# Fitting a minibinder to ComK

A lone cysteine lies on a strand within a largely helical, tyrosine-rich site on competence protein ComK from Nosocomiicoccus. That site is the target for a three-helix minibinder of 65 residues. The structures and binding effects described here may be believable, but all are computed and none is measured.

Target sequence: MKGLPYFTRDVKYIEPIYDPTYMCQAVSDSGIVQYKKSSENWLNEYLTYFYATNLSAIRKHVQLNFNIHRMIPICVDLEYQFIMFPLNSNKNKNVYFINLAKVYRCIKRESGTTIEFICGDTLDVEISYNQCESQYVKATQIYDRYVKFRHFRRRYLSAETKKTMYNIN

Starting binder: MKKEINKLINEKYKILEEKGIDIFDALERIKELFFEILEKNPDIKDEYELRIRALEILIEELKKQ

Predicted starting complex, target first:
């Protein structure tokens, strides 16, 4: 958190904004932080600073292990259900990211979607309900697969560890 | 800098996949390494130096498993 404005895992969402200086902002119950680069760039820098990873590596892992290839939810920290899922895709990489841990539901509107958060706050977007709900569901699926994958890998690693310990030569 | 860190991140993931090690177990280990490095080197002020050192140590630990 040195030298750059950062959000924490308490973030509800990162949204594109129309502003002469800032491209996006992160909104949490504690306040708003604005950023001069795209939301994807910001999330990527955040991942590097706090989690020693990046978007490319996370996306590749999901593709290889779960066969999900488009608009991939980004599991930052499984313990806190901290999964930032995108609502849209564009060439400037300035898209909505929503924290799965904070979402209560998506509500259909005539010309878009309202995202309702557990805290009671809402976010209105011009992205279709079907797309927002699809991405929300995809994020829940990623969470479930990581939980089960982690449980399976831990059991497998324990067996390999015992095997290695007895195979001293 | 950022290219050096990205190379280390890619190497980490390659080893994790090759050895079947859970990526979130590696995350917990690297958080411990951040703390250990800062404790031994309180003068570190460069945000990238900490990450590079932690990744290098993690990669060496992973190679031994």
């Amino acid at each position: 958190m040195k030298g750059l404005p950062y959000f924490t895992r308490d973030v509800k969402y990162i949204e594109p904004i129309y502003d002469p200086t800032y491209m996006c902002q992160a909104v949490s119950d504690s306040g708003i932080v604005q950023y001069k680069k795209s939301s994807e760039n910001w999330l990527n820098e955040y991942l590097t600073y706090f989690y020693a990873t990046n978007l490319s590596a996370i996306r590749k892992h999901v593709q290889l292990n779960f066969n999900i290839h488009r608009m991939i939810p980004i599991c930052v920290d499984l313990e806190y259900q901290f999964i930032m899922f995108p609502l849209n895709s564009n060439k400037n990489k300035n898209v909505y990211f929503i924290n799965l841990a904070k979402v209560y539901r998506c509500i259909k509107r005539e010309s878009g979607t309202t995202i309702e958060f557990i805290c009671g706050d809402t976010l209105d977007v011009e992205i279709s309900y079907n797309q927002c709900e699809s991405q929300y569901v995809k994020a829940t699926q990623i969470y479930d697969r990581y939980v089960k994958f982690r449980h399976f890998r831990r059991r497998y690693l324990s067996a390999e560890t015992k095997k290695t310990m007895y195979n001293i030569n | 800098m950022k290219k050096e860190i990205n190379k280390l991140i890619n190497e980490k993931y390659k080893i994790l996949e090759e050895k079947g090690i859970d990526i979130f177990d590696a995350l917990e280990r690297i958080k411990e390494l951040f703390f250990e490095i800062l404790e031994k080197n309180p003068d570190i002020k460069d945000e990238y130096e900490l990450r590079i050192r932690a990744l290098e140590i993690l990669i060496e630990e992973l190679k031994k498993q």

Mutations are always in the binder. Each mutant is made from, and compared with, the parent sequence, meaning the best design so far.

## Helix 3 and the loop before helix 2

Q: What do L16I, F35V and E47Q do to the starting binder?

A: They bring a large predicted loss. In the parent, E47 hydrogen-bonds to and rests against target Y49, L16 grazes target R153, and F35 has no steady partner. The mutant cannot be placed reliably, so no new contacts explain the result.

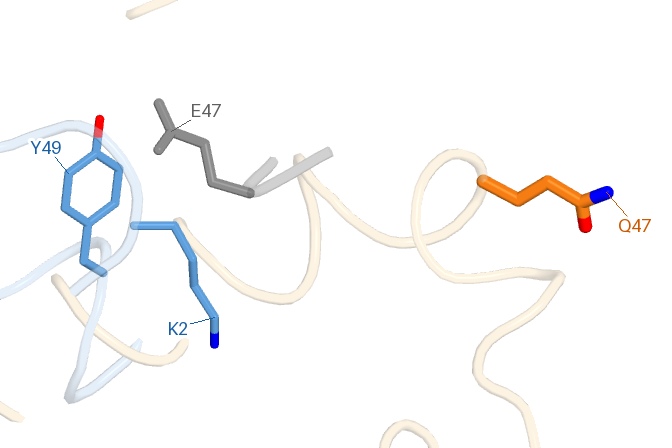
E47Q laid onto the parent's pose, with the old side chain gray, the new one orange, and target K2 and Y49 blue. The close-ups each come from a single predicted structure, whose polar contacts are dashed; the text goes by what most predictions agree on, which may be fewer bonds.

Q: What if E47Q comes with D22R?

A: A much weaker binder is expected, again with an uncertain pose. Binder D22, in the loop, forms a salt bridge with target R150, which an arginine might repel. Both mutants so far share E47Q, but neither isolates it.

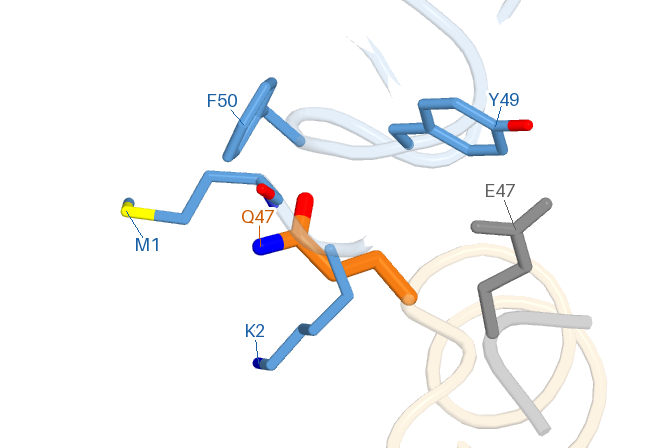
E47Q laid onto the parent's pose beside target M1, K2, Y49 and F50.

## Helix 2 and its flanks

Q: How does the combination of Y13N, F24Y and L27I fare?

A: It gives a predicted gain and becomes the parent sequence. Binder Y24 keeps the ring's contacts with target C75, L78 and Y146, trades R150 for H61, and hydrogen-bonds to the C75 backbone, presumably through its new hydroxyl. N13 gives up the tyrosine's hold on target T53, A57 and H61, while I27 keeps target Y51 but leaves D77. The pose shifts, and binder D25 now pairs with target R153. The backbone bond is a plausible cause, though not an isolated one.

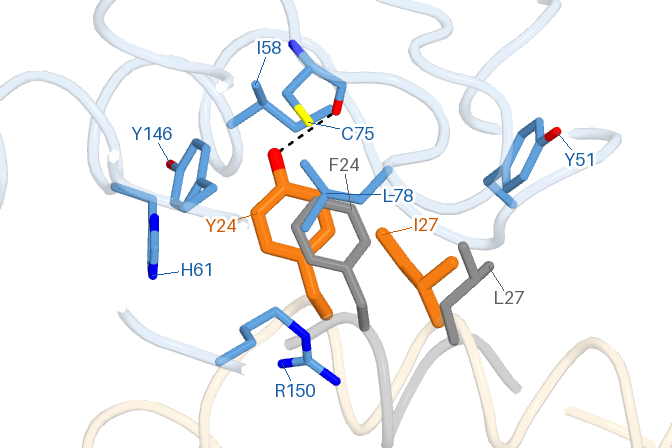
F24Y and L27I among target Y51, H61, C75, L78 and Y146.

Q: What follows from E17Q, D25E and E47V?

A: The predicted loss is large. Q17 replaces a salt bridge to target K60 with a hydrogen bond and packing, E25 loses the bridges to target R150 and R153, and V47 touches target Y49 without hydrogen-bonding. The binder shifts, and weakening several polar links at once may be the cost.

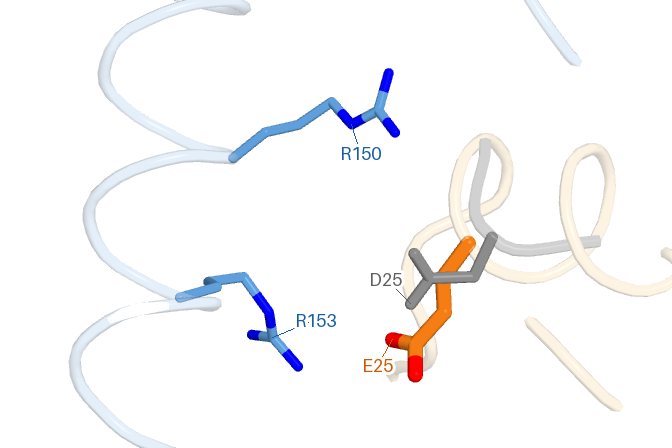
D25E beside target R150 and R153.

## Around target Y49 and F50

Q: What is the effect of F34W with R51L?

A: This mutant is expected to be a stronger binder, and both mutations carry forward. Where F34 on helix 2 has no steady contact, the larger W34 reaches target F50. L51 on helix 3 surrenders a hydrogen bond to the target Y49 backbone but lies against Y49 and M1. Added nonpolar contact may account for the gain.

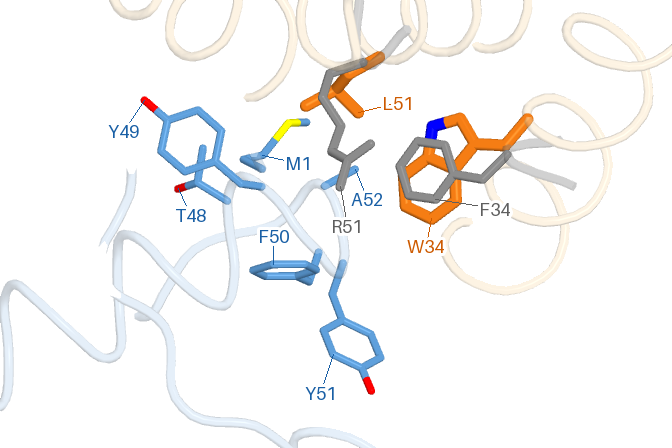
R51L and F34W near target M1, Y49 and F50.

Q: What happens on reverting with Y24F, W34F and L51R?

A: The result is a large predicted loss. Lacking a hydroxyl, F24 drops the bond to target C75, and F34 only brushes target F50. R51 regains its backbone bond to target Y49, while binder D22 loses target H61 and R150. The two smaller rings are reasonable suspects.

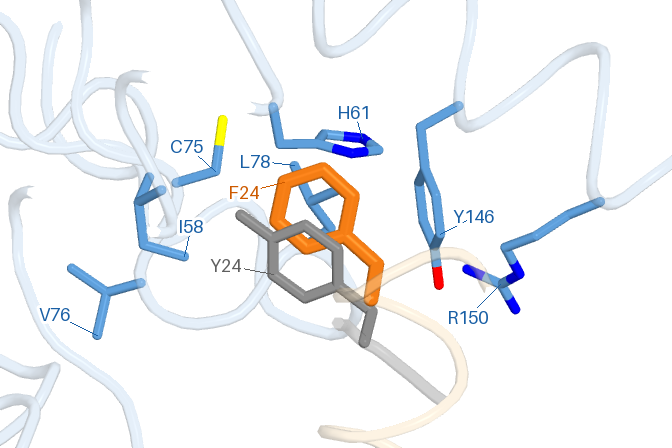
Y24F among target H61, C75, L78 and Y146.

## Target H61 and the arginine patch

Q: How do I23W and D25E compare with the parent?

A: They are expected to make a far weaker binder. The parent's I23 nestles against target I58 and H61, and its D25 pairs with target R150 and R153. Tryptophan may be too bulky here, but without a dependable pose that remains a guess.

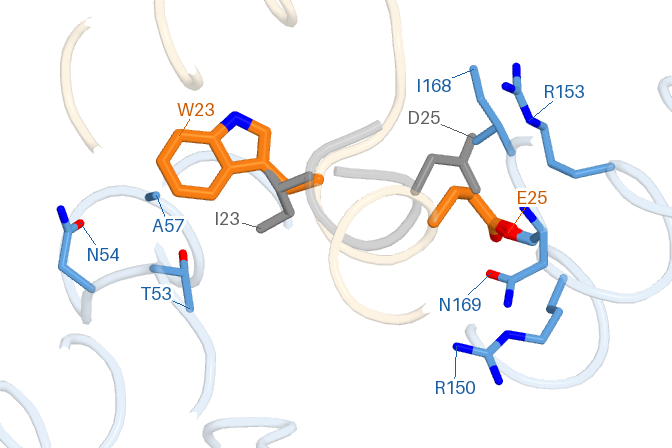
I23W and D25E with target T53, N54, A57, R150 and R153.

Q: And D25E with E28S?

A: Predicted binding is essentially unchanged, and the parent stays. Binder positions 25 and 28 lose their salt bridges to the patch of target R150, R153 and R154, as does binder D22. These bridges seem to add little, perhaps because water competes for surface charges. That points to I23W as the likelier problem in the previous mutant.

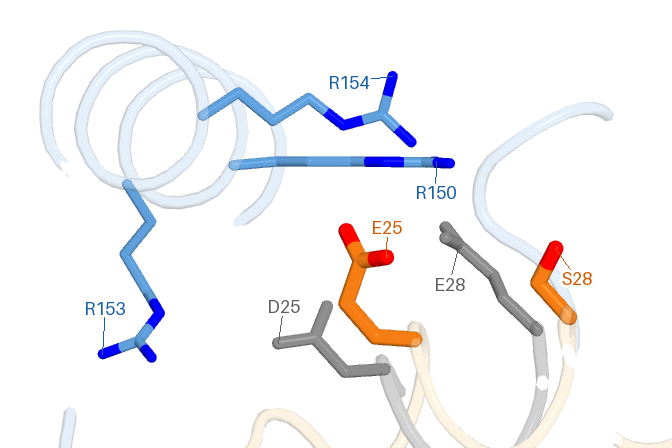
D25E and E28S facing target R150, R153 and R154.

Q: Where do I5S, I23Y and Y24L lead?

A: To a large predicted loss. Binder Y23 takes over the backbone bond to target C75, while L24 contacts C75 but no longer target H61. S5 on helix 1 loses target Y49, and binder D22 loses its bond to H61. Supplying the C75 bond from a neighbouring position is apparently not enough.

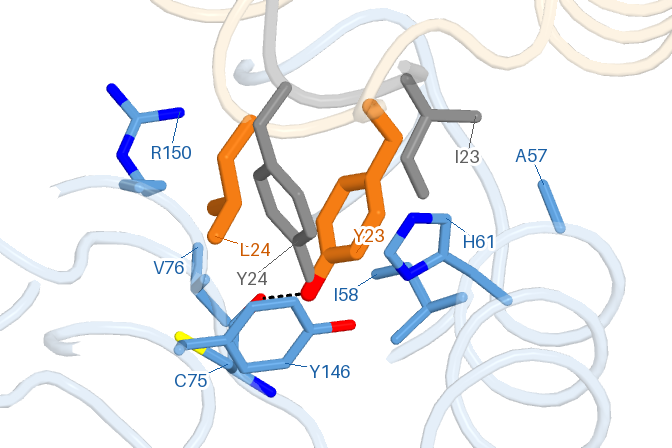
Y24L and I23Y near target I58, H61, C75 and Y146.

## Helices 1 and 3 along target T48 to T53

Q: What comes of K2Q, D25W and L51I?

A: A far weaker binder is expected. Binder Q2 leaves target Y49, W25 merely skims target R153, and I51 keeps Y49 but loses target M1. The pose moves, bringing binder E28 near the like charge of target D77. Lost packing and repulsion could both contribute.

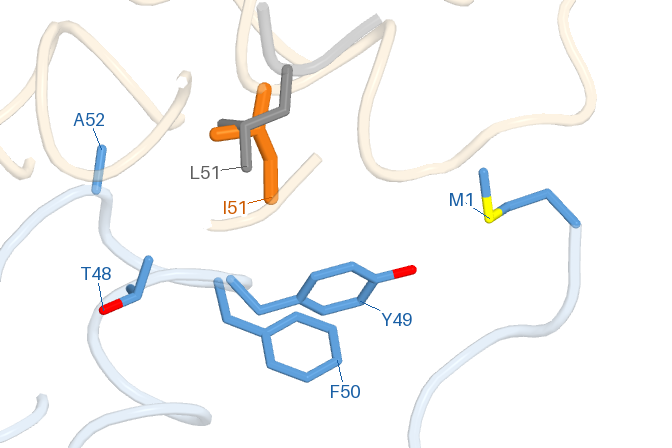
L51I beside target M1, Y49 and F50.

Q: What about I9V, W34F and Y48F?

A: Together they produce a large predicted loss. Each trims a side chain: V9 loses target T48, F34 hardly reaches target F50, and F48 loses target M1. Salt bridges to target R150 also disappear, and binder E28 approaches target D77. Conservative changes may add up to a loose fit.

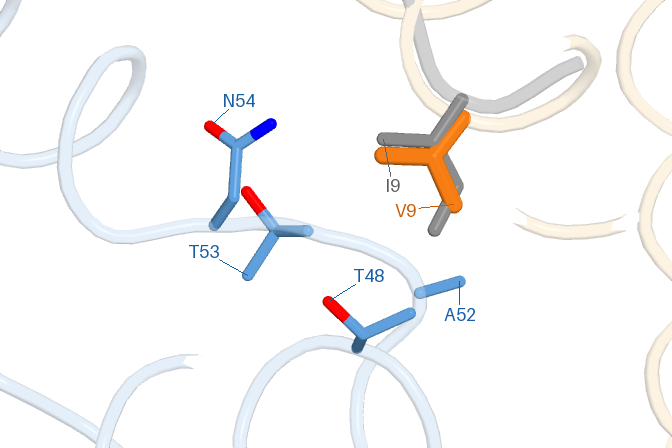
I9V against target T48, A52, T53 and N54.

## Around target A57

Q: How does the binder respond to N13L and D22L?

A: With a large predicted loss. L13 settles against target A57, and L22 exchanges a hydrogen bond to target H61 and its salt bridges for contact with target Y146, F149 and R150. As the pose shifts, binder I23, Y24 and I27 lose target I58, H61 and T53, respectively. The new nonpolar contacts may draw helix 2 out of place.

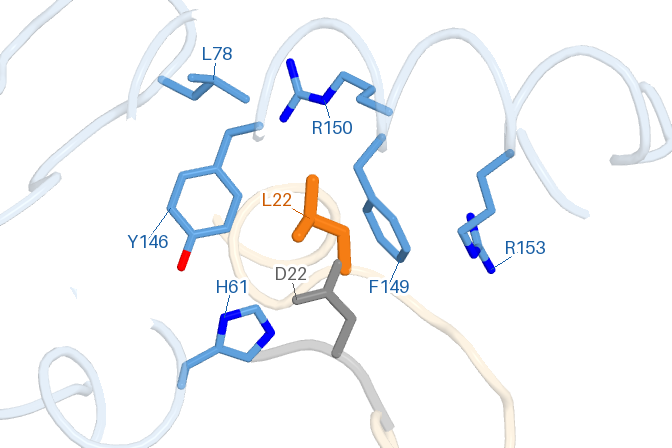
D22L among target H61, Y146, F149 and R150.

Q: What do K12Q, I23L and L51R change?

A: A stronger binder is expected, and this mutant becomes the parent sequence. Q12 keeps the bond to the target A52 backbone. L23 adds target A57 to I58 and H61, perhaps because leucine branches farther from the backbone. R51 gives up target M1 but restores the Y49 backbone bond, and in the shifted pose binder N13 bonds to target N54. Arginine's return suggests that the earlier gain owes more to F34W than to R51L.

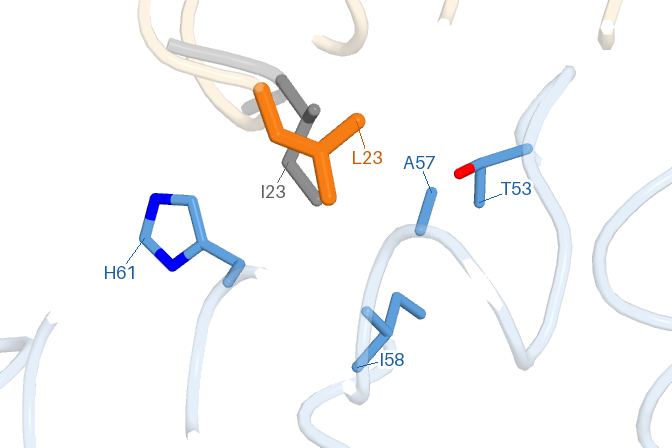
I23L beside target T53, A57, I58 and H61.

## The central face, from target A52 to C75

Q: What results from I5E, I27L and E61V?

A: A large loss is predicted. In the parent, I27 rests on target T53, I5 grazes target T48, and E61 has no steady target contact. No trustworthy pose emerges for the mutant, leaving the cause open.

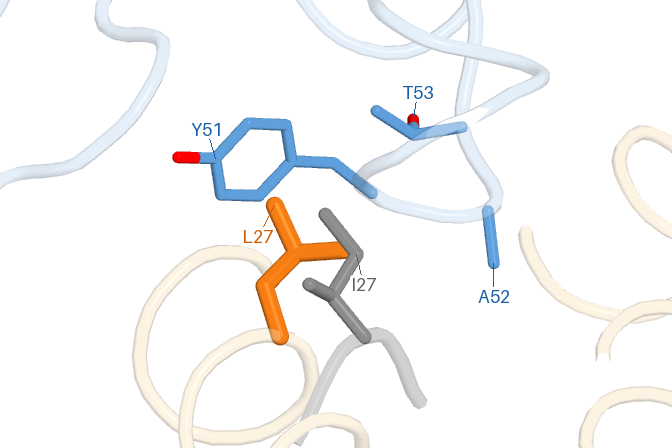
I27L near target Y51, A52 and T53.

Q: What if I27L joins L23I and W34F?

A: This mutant is expected to be a much weaker binder. It alters the helix 2 side chains that meet target T53, the A57, I58 and H61 surface, and F50. Its placement is uncertain, but all three stay hydrophobic, suggesting that shape matters too.

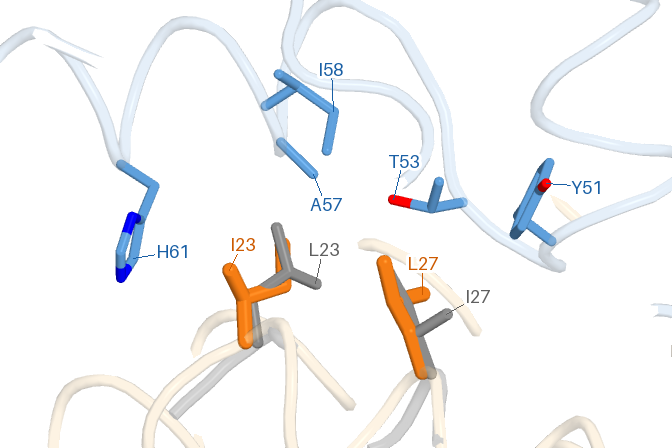
L23I and I27L with target Y51, T53, A57, I58 and H61.

Q: How do Y24A, R51W and L55V fare?

A: They give a large predicted loss, with no reliable pose. Alanine lacks the ring and hydroxyl that engage target C75, tryptophan replaces the arginine bonded to target Y49, and valine shortens the side chain resting on target A52. Any of these could matter.

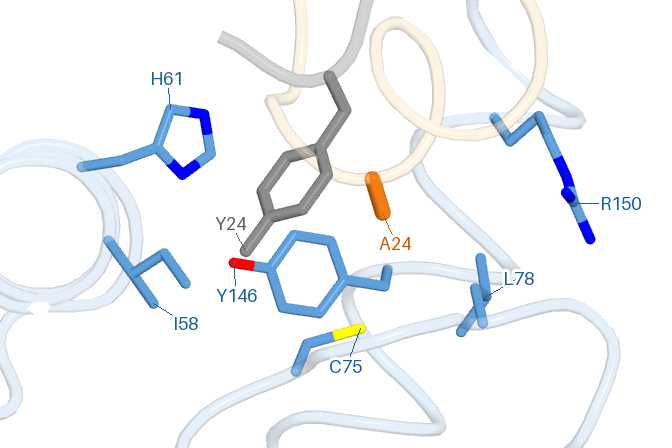
Y24A among target H61, C75, L78 and Y146.

## The whole interface

The best design carries K12Q, Y13N, I23L, F24Y, L27I and F34W. It is expected to be a far stronger binder than the start, and its interface is modelled with confidence.

Final sequence: MKKEINKLINEQNKILEEKGIDLYDAIERIKELWFEILEKNPDIKDEYELRIRALEILIEELKKQ

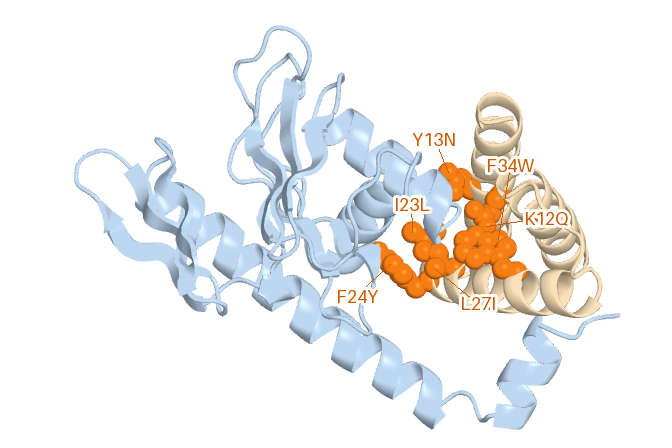
The final complex, with the target pale blue, the binder pale orange, and side chains that differ from the start as orange spheres.

The predictions favor a closely fitted helix 2: tyrosine at binder position 24 to meet target H61 and Y146 and bond to the C75 backbone, leucine at 23 against target A57 and I58, isoleucine at 27 on target T53, and tryptophan at 34 reaching target F50. These arrive in groups, so their individual roles are inferred.

Around them, binder I9, I30 and L55 cover target A52, while binder E47, Y48 and R51 surround target Y49. Binder amides at 10, 12 and 13 bond to target N54 and the A52 backbone, and binder D22 bonds to target H61. Acids at 25 and 28 suit the target's arginines, though their salt bridges appear dispensable. The predictions disfavor combinations that put a large aromatic at 23, shrink 24 or 34, return leucine to 27, replace D22 with arginine or leucine, or remove the charge at 47.